The binder covered a surface made of loops on the ZU5 domain of human SH3 domain-binding protein 4, where polar and charged side chains lay beside hydrophobic ones.

Target sequence: TNIVCKLDSSGGAVQLPDTSISIHVPEGHVAPGETQQISMKALLDPPLELNSDRSCSISPVLEVKLSNLEVKTSIILEMKVSAEIKNDLFSKSTVGLQCLRSDSKEGPYVSVPLNCSCGDTVQAQLHNLEPCMYVAVV

Starting minibinder, 68 residues: SPVDPNIVLTILGILLAQAEELPGSQTLRNNIERLARRIKRGELSDAEIRRELRQIRRDFYALRRANQ

Predicted structure:
Amino acid sequence: TNIVCKLDSSGGAVQLPDTSISIHVPEGHVAPGETQQISMKALLDPPLELNSDRSCSISPVLEVKLSNLEVKTSIILEMKVSAEIKNDLFSKSTVGLQCLRSDSKEGPYVSVPLNCSCGDTVQAQLHNLEPCMYVAVV
Amino acid sequence: SPVDPNIVLTILGILLAQAEELPGSQTLRNNIERLARRIKRGELSDAEIRRELRQIRRDFYALRRANQ
């Protein structure tokens, strides 16, 4: 799955089709008369490093590219994720929710600050606007 | 470092919920449930748990690829 979307200075939201993954771009992120092109692509297989006996990826690995790197505002990545677990066989342990970023598909993946982790929604600011990968894990 | 069985059981629950969305996942779901029961009964070493979890993940992603 992928999408390429063009935005002007009024911003907007770009959603990857058939997913709950979106990027929210505020008004004024680029100068009037300038445009932004945002590309998102979901990768099928996460690297094994993200899936260990201590963590499990709960989103696809998302490749994000921006055409205009002179961004004047925060740009927000939002993913709706589910970590609900059936009670009758499995632990109810609370696990930490993280968003990870990498410069390449192979890693290394490094934690980035979350704006909000309300319920089943993860929000993180896009850091370092060069093309990169994001993934939500628990 | 040692395996924390509660974390692994949590991971297995997440994988089971995801597998329920995949066509043809019955064998995978059975294997997830069997691994969880063996962990709860204390039947597996840390190495065995890691090996079995790795196999569950390989099977899960193979099935997901097959359904794309």
């Amino acid at each position: 799955t992928n999408i390429v979307c063009k935005l002007d200075s009024s911003g907007g939201a770009v959603q990857l089709p058939d997913t709950s993954i979106s990027i929210h771009v505020p008004e004024g992120h680029v100068a009037p008369g300038e445009t932004q092109q945002i590309s998102m692509k979901a990768l099928l297989d996460p690297p094994l490093e993200l899936n260990s006996d201590r963590s499990c990826s709960i989103s696809p690995v998302l490749e994000v590219k921006l055409s205009n790197l002179e961004v004047k505002t925060s740009i927000i990545l939002e993913m709706k994720v589910s970590a609900e677990i059936k009670n009758d066989l499995f632990s109810k342990s609370t696990v930490g929710l993280q968003c990870l970023r990498s410069d390449s598909k192979e890693g290394p993946y490094v934690s980035v600050p979350l704006n909000c982790s309300c319920g089943d929604t993860v929000q993180a600011q896009l850091h370092n606007l060069e093309p990169c990968m994001y993934v939500a894990v628990v | 470092s040692p395996v924390d069985p509660n974390i692994v059981l949590t991971i297995l629950g997440i994988l089971l919920a995801q597998a329920e969305e995949l066509p043809g996942s019955q064998t995978l779901r059975n294997n997830i449930e069997r691994l969880a029961r063996r962990i709860k009964r204390g039947e597996l070493s840390d190495a065995e748990i890691r090996r079995e979890l790795r196999q569950i993940r390989r099977d899960f992603y193979a099935l997901r690829r097959a359904n794309q």

One stretch of the target, from Leu44 to Ile58, met binder helices 1 and 3. Another, from Ala83 to Val95, presented Leu89 and Phe90 to helices 1 and 2. All structures and outcomes were computed, with each effect drawn from a comparison of predicted interfaces rather than a measurement. Each design was made from the best one so far, called the parent sequence.

## Design 1: Tyr61Phe

Binder Tyr61, in helix 3, rested on target Pro46 and hydrogen-bonded to target Ser57. With phenylalanine there, the predicted hold on the target was probably looser, and the edit was dropped. The ring still met Pro46, so the missing hydroxyl and its bond may have accounted for the difference in this background.

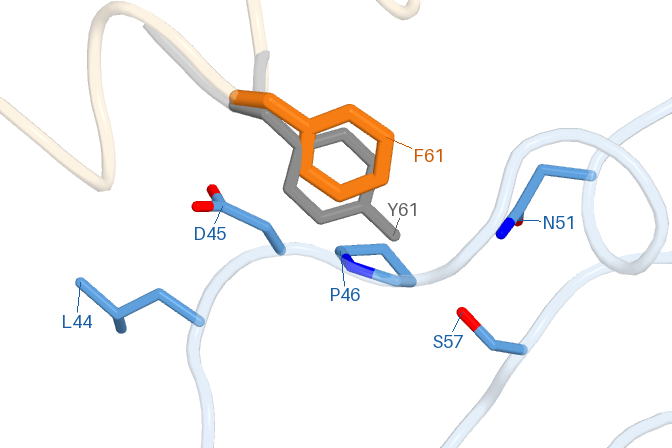
Tyr61Phe near target Pro46 and Ser57, with the old side chain gray, the new one orange and target residues blue. These views use one predicted model apiece and draw its polar contacts as dashes; only those that persist from model to model count as bonds in the text.

## Design 2: Ile14Gln and Arg37Ile

Binder Ile14, in helix 1, grazed target Cys56, Ile58, Ala83, Ile85 and Val138, while Arg37, in helix 2, lay against target Leu89. The pair was predicted to be neutral and was not kept. Gln14 met target Ile58 and Ala83 and bonded to the backbone of Ser82 and Ala83, and Ile37 retained the Leu89 contact. Losses elsewhere, including binder Tyr61's hydrogen bond, may have offset the gains.

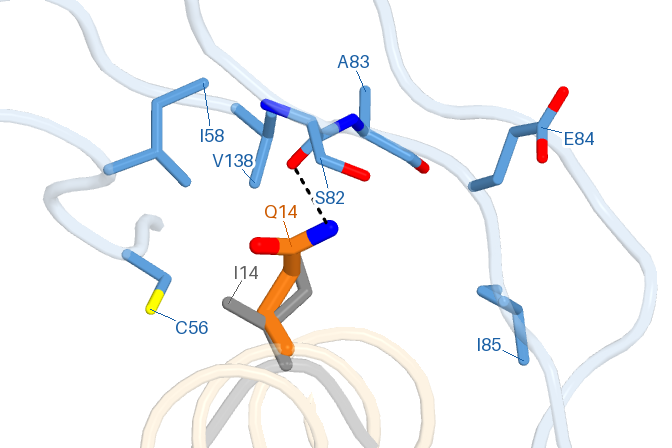
Ile14Gln among target Ile58, Ser82, Ala83 and Ile85.

## Design 3: Arg57Phe

Binder Arg57, in helix 3, touched target Asn51 and Ser52 and hydrogen-bonded to the backbone of Ser52 and Ser55. The variant's predicted affinity was higher, and it became the parent sequence. Phe57 gave up those bonds but covered target Asn51, Ser52 and now Cys56. A rigid, nonpolar ring probably suited this loop because it cost less to bury than a flexible, charged chain.

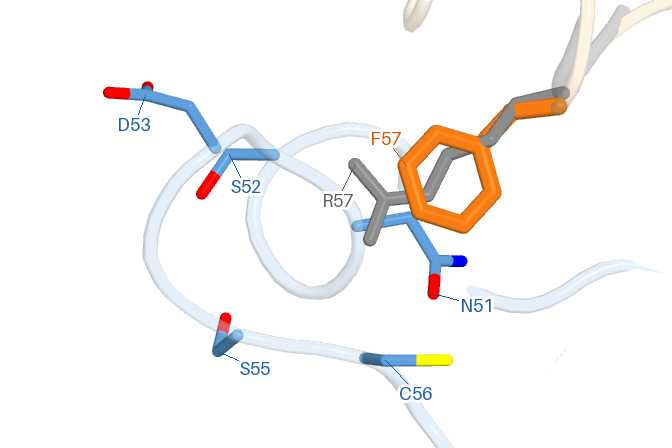
Arg57Phe beside target Asn51, Ser52, Ser55 and Cys56.

## Design 4: Tyr61Phe

In the Phe57 background, binder Tyr61 still touched target Pro46 and bonded to target Ser57. Changing it to phenylalanine left the modelled hold neither tighter nor looser, so the parent sequence stood. Phe61 reached target Asn51 as well as Pro46, which perhaps compensated this time for the lost bond.

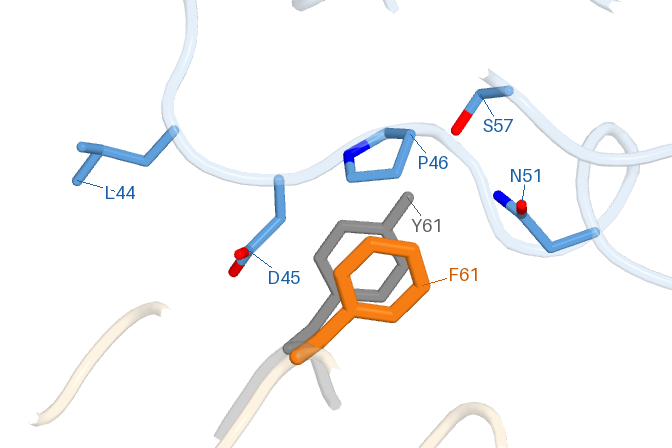
Tyr61Phe with target Pro46, Asn51 and Ser57.

## Design 5: Leu16Tyr and Tyr61Phe

Binder Leu16, in helix 1, leaned on target Phe90, and Tyr61 contacted target Pro46 and Ser57. The prediction was a better binder, and both edits were carried forward. Tyr16 stayed against Phe90, while Phe61 met target Pro46 and Asn51. Since Tyr61Phe alone had been neutral on the same parent, the gain likely came from pairing the aromatic rings of Tyr16 and Phe90, possibly with help from Phe61.

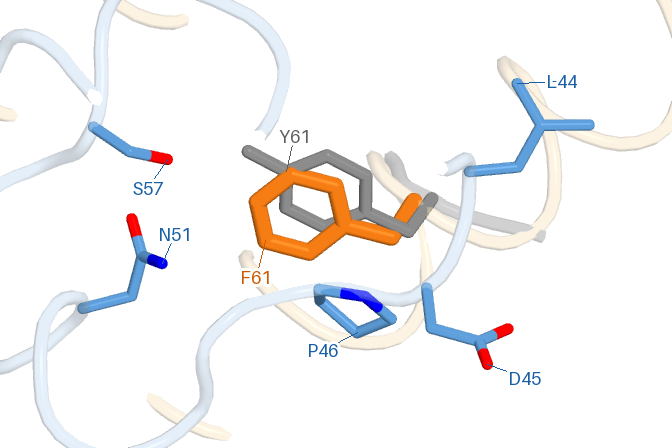
Tyr61Phe beside target Leu44, Pro46, Asn51 and Ser57.

## Design 6: Gln18Ala

Binder Gln18, in helix 1, only brushed target Ser57, Ile58 and Ser82. Computed affinity with alanine was similar, and the edit was left behind. Ala18 kept a faint contact with Ile58, and binder Ala17 settled on target Ala83 as Ile14 lost packing. The glutamine apparently contributed little.

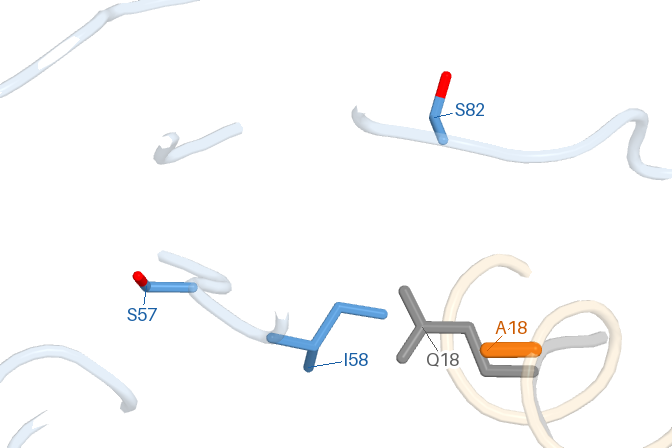
Gln18Ala near target Ser57, Ile58 and Ser82.

## Design 7: Phe61Gln

Binder Phe61 lay over target Pro46 and Asn51. Glutamine left the predicted hold about the same, and phenylalanine stayed. Gln61 hydrogen-bonded to target Asp45 and the backbone of Leu44, suggesting that polar bonds could stand in for ring packing here.

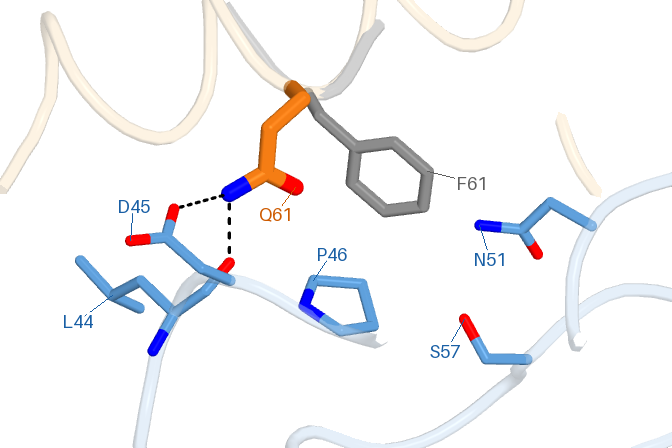
Phe61Gln with target Leu44, Asp45, Pro46 and Asn51.

## Design 8: Ile11Ala and Phe57Asn

Binder Ile11, in helix 1, nestled against target Asp53, Arg54, Ser55 and Cys56, and Phe57 covered target Asn51, Ser52 and Cys56. This was predicted to be a far worse binder and was discarded. Ala11 reached only Cys56, and Asn57 only Asn51, though with a hydrogen bond. Shrinking both side chains probably stripped away much of the packing around this loop, but their separate costs were unresolved.

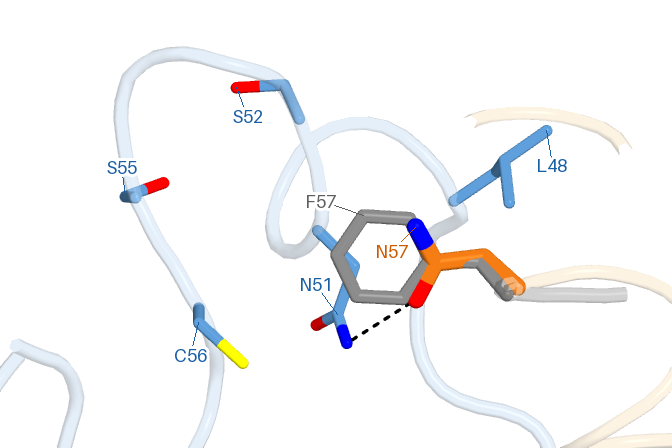
Phe57Asn beside target Asn51, Ser52 and Cys56.

## Design 9: Tyr16Glu and Arg50Tyr

Binder Tyr16 rested on target Phe90, and Arg50, in helix 3, formed a salt bridge with target Asp53. Predicted affinity was far lower, and the parent sequence remained. The binder could not be placed reliably, so its new contacts were unknown. Putting a charge beside Phe90 and removing the charge partner of Asp53 were both plausible causes.

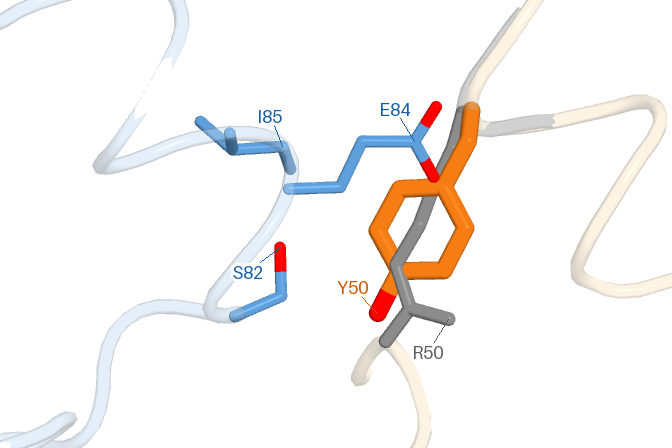
Arg50Tyr, with the old binder laid onto the new pose, near target Ser82, Glu84 and Ile85.

## Design 10: Ile11Ala and Phe57Ser

Binder Ile11 and Phe57 together spanned the target loop from Asn51 to Cys56. With alanine and serine in their places, the modelled hold was far looser, and neither was kept. Ala11 retained only target Cys56, binder Ser57 skimmed target Pro46 and Ser57, and the binder shifted position. As in design 8, lost hydrophobic bulk was the likely reason.

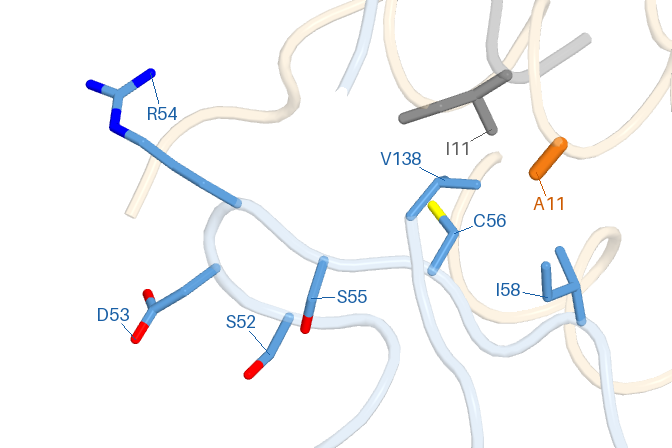
Ile11Ala against target Asp53, Arg54, Ser55 and Cys56.

## Design 11: Phe61Tyr

Binder Phe61, touching target Pro46 and Asn51, reverted to tyrosine. The edit was computed to be neutral and was not adopted. Tyr61 regained the bond to target Ser57 and kept Pro46 but lost Asn51, apparently an even trade.

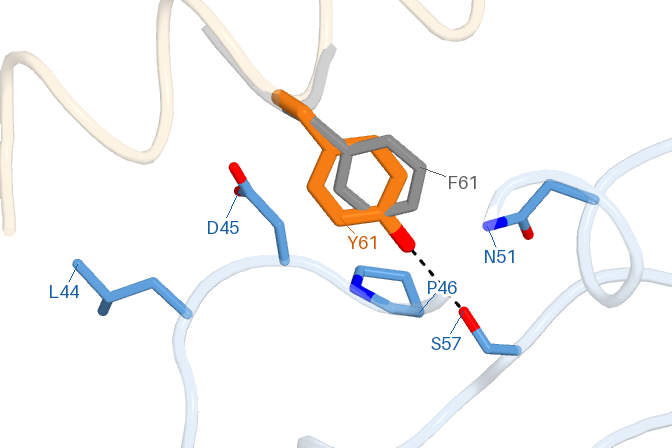
Phe61Tyr near target Pro46, Asn51 and Ser57.

## Design 12: Asn6Thr

Binder Asn6, early in helix 1, made only glancing contact with target Ser91 and Ser93. Expected affinity with threonine was similar, leaving the parent sequence unchanged. Thr6 touched the same serines just as lightly, so neither side chain seemed to carry much of the interface.

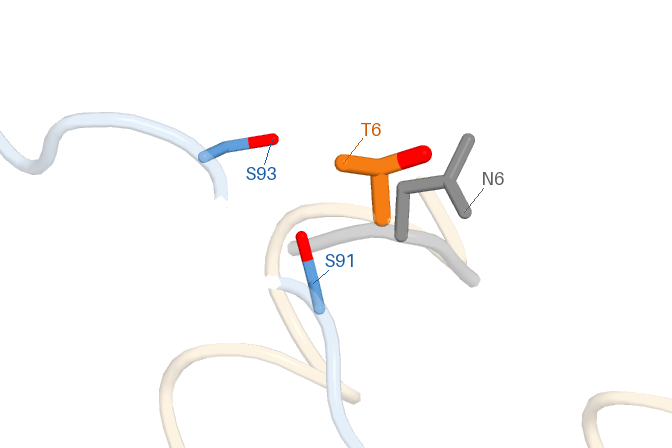
Asn6Thr beside target Ser91 and Ser93.

## Design 13: Ile11Glu and Gln68Leu

Binder Ile11 sat against target Asp53 through Cys56, and the terminal Gln68 touched target Leu44. The predicted hold became far looser, and the edits were dropped. No dependable binding arrangement emerged. Burying a carboxylate near target Asp53 would plausibly be costly, although an effect of Leu68 could not be excluded.

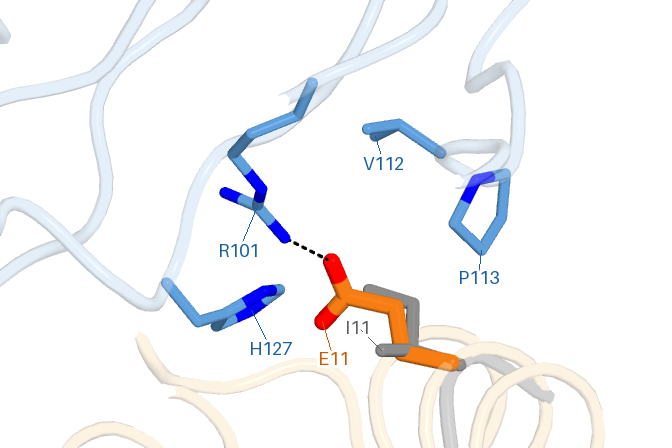
Ile11Glu, with the old binder laid onto the new pose, near target Arg101, Val112, Pro113 and His127.

## Design 14: Leu9Ser and Thr10Val

In binder helix 1, Leu9 rested on target Ser91, and Thr10 lightly touched target Ile85, Ser91, Lys92, Ser93 and Val95. The prediction marked the pair as neutral, and it was not carried forward. Ser9 hydrogen-bonded to Ser91, and Val10 fitted against Ile85, Ser91, Ser93 and Val95. These gains may have been cancelled by losses such as binder Lys40's bond to the target Leu89 backbone.

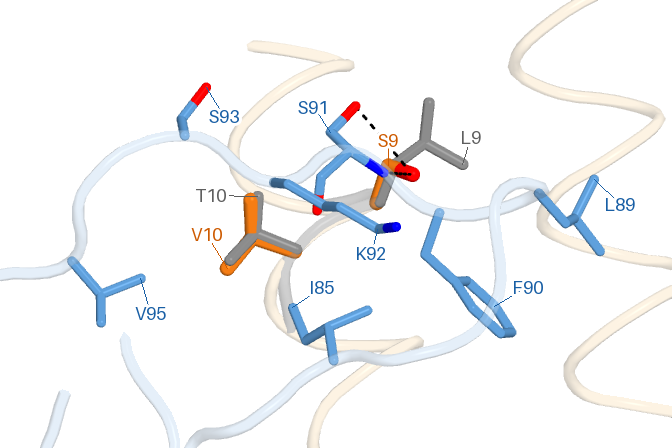
Thr10Val and Leu9Ser with target Ile85, Ser91, Ser93 and Val95.

## Design 15: Ile7Arg and Phe60Leu

Binder Ile7, in helix 1, lay along target Arg54, whereas Phe60, in helix 3, had no consistent target contact. Predicted affinity was higher, and this design became the parent sequence. Arg7 kept the packing and added a hydrogen bond to the Arg54 backbone, while Leu60 also lacked a lasting contact. Binder Ser1 gained a bond to target Arg54, and binder Gln18 one to the target Ser57 backbone. The added bonds may have helped, but Leu60 could also have acted through the binder's own packing.

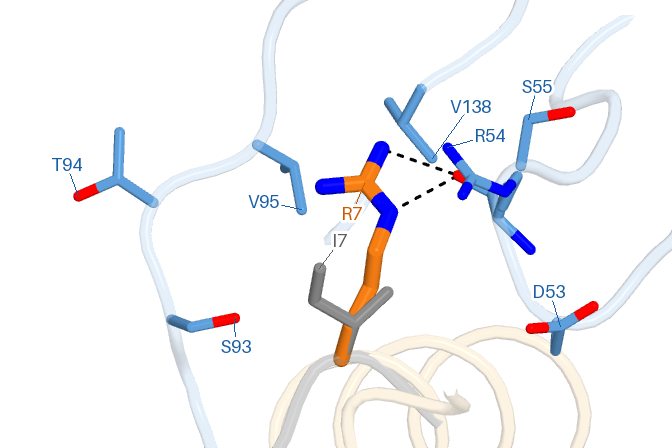
Ile7Arg near target Asp53, Arg54, Ser55 and Thr94.

## Design 16: Arg7Ile and Phe61Tyr

Binder Arg7 bonded to the backbone of target Arg54, and Phe61 covered target Pro46 and Asn51. Reverting both gave a slightly worse predicted binder, so the parent sequence stood. Ile7 touched Arg54 without the bond, while Tyr61 met target Leu44 and Pro46 and bonded to Ser57. Because Phe61Tyr had been neutral in design 11, losing Arg7 was the likelier cause.

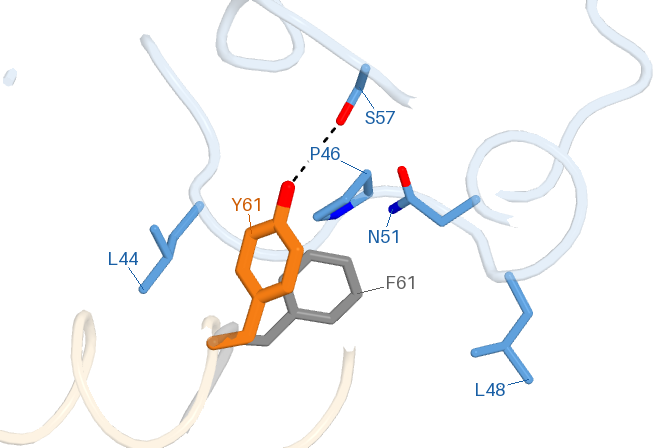
Phe61Tyr among target Leu44, Pro46, Asn51 and Ser57.

## Design 17: Asn6Ser and Ile14Leu

Binder Asn6 grazed target Ser91 and Ser93, and Ile14 sat in a hydrophobic patch of target Cys56, Ala83, Ile85 and Val138. The computed hold was probably looser, and the edits were not kept. Ser6 bonded through its backbone to target Ser93, and Leu14 touched the same residues as isoleucine had. The contacts did not explain the result.

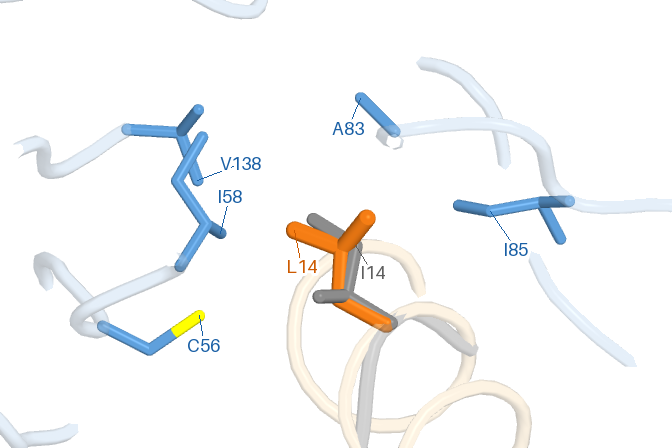
Ile14Leu against target Cys56, Ala83, Ile85 and Val138.

## Design 18: Arg7Gln and Ile14Leu

Binder Arg7 engaged target Arg54, and Ile14 contacted target Cys56, Ala83, Ile85 and Val138. Predicted affinity was lower than for the parent sequence, which was retained. Gln7 preserved both the packing and the backbone bond, but Leu14 and binder Phe57 no longer reached target Cys56. Together with design 17, this hinted that the patch preferred isoleucine's beta-branched shape, although Ile14Leu was not tested alone.

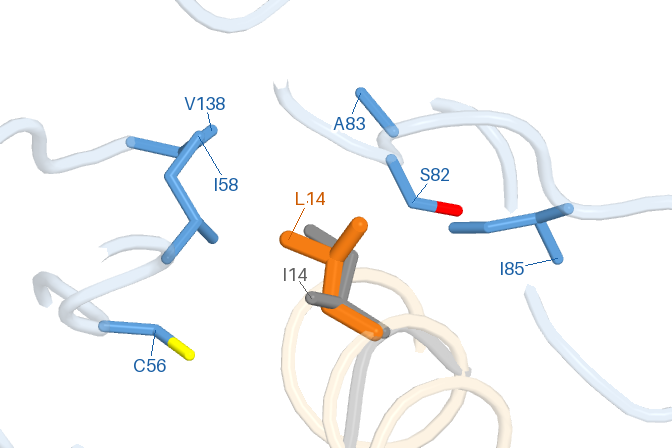
Ile14Leu with target Cys56, Ile58, Ala83, Ile85 and Val138.

## Design 19: Leu9Ser and Thr10Tyr

Binder Leu9 leaned on target Ser91, and binder Thr10 bonded to that serine's backbone. The modelled hold was neither tighter nor looser, and the edits were left out. Ser9 hydrogen-bonded to Ser91, while Tyr10 bonded to the target Ala83 backbone and spread over Ile85, Ser91, Lys92, Ser93 and Val138. Contacts lost at target Arg54 and Leu89 may have balanced the wider coverage.

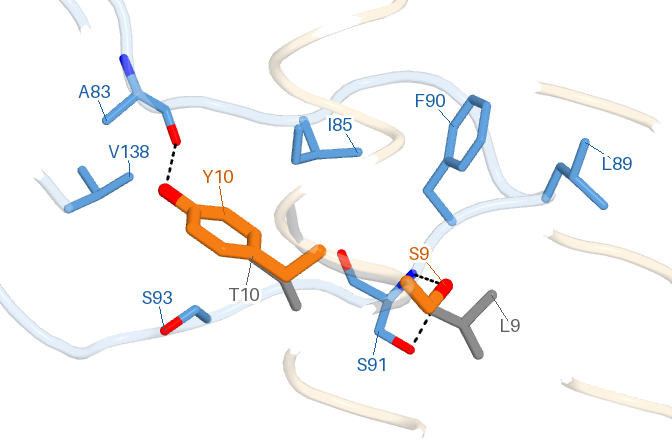
Thr10Tyr and Leu9Ser near target Ala83, Ile85, Ser91, Ser93 and Val138.

## What the predictions favored

Design 15 was the best overall and was predicted to bind far better than the start, with a confidently modelled interface. It carried Ile7Arg, Leu16Tyr, Arg57Phe, Phe60Leu and Tyr61Phe.

Final sequence: SPVDPNRVLTILGILYAQAEELPGSQTLRNNIERLARRIKRGELSDAEIRRELRQIFRDLFALRRANQ

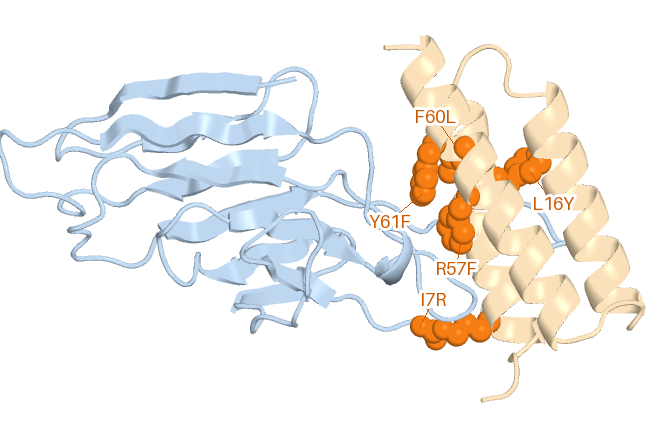
The whole final complex, with the target pale blue, the binder pale orange and side chains that differ from the start as orange spheres.

The predictions chiefly favored large hydrophobic side chains around the target loop from Asn51 to Cys56, supplied by binder Ile11 and Phe57. They also favored tyrosine at binder position 16 against target Phe90 and, less certainly, isoleucine at 14 in the patch around target Ile85 and arginine at 7 reaching the target Arg54 backbone. The best design retained helix 2's packing against target Leu89 and Phe90, along with salt bridges from binder Arg50 and Arg65 to target Asp53 and Asp45, respectively.

Binder position 61 accepted phenylalanine, tyrosine or glutamine once Phe57 was present. Positions 6, 9, 10 and 18 also tolerated substitutions, and extra contacts there brought no predicted gain. The changes to avoid, each seen only within paired edits, were shrinking 11 and 57 together, placing an acid at 11 or 16, removing Arg50 and, more mildly, exchanging Ile14 for leucine.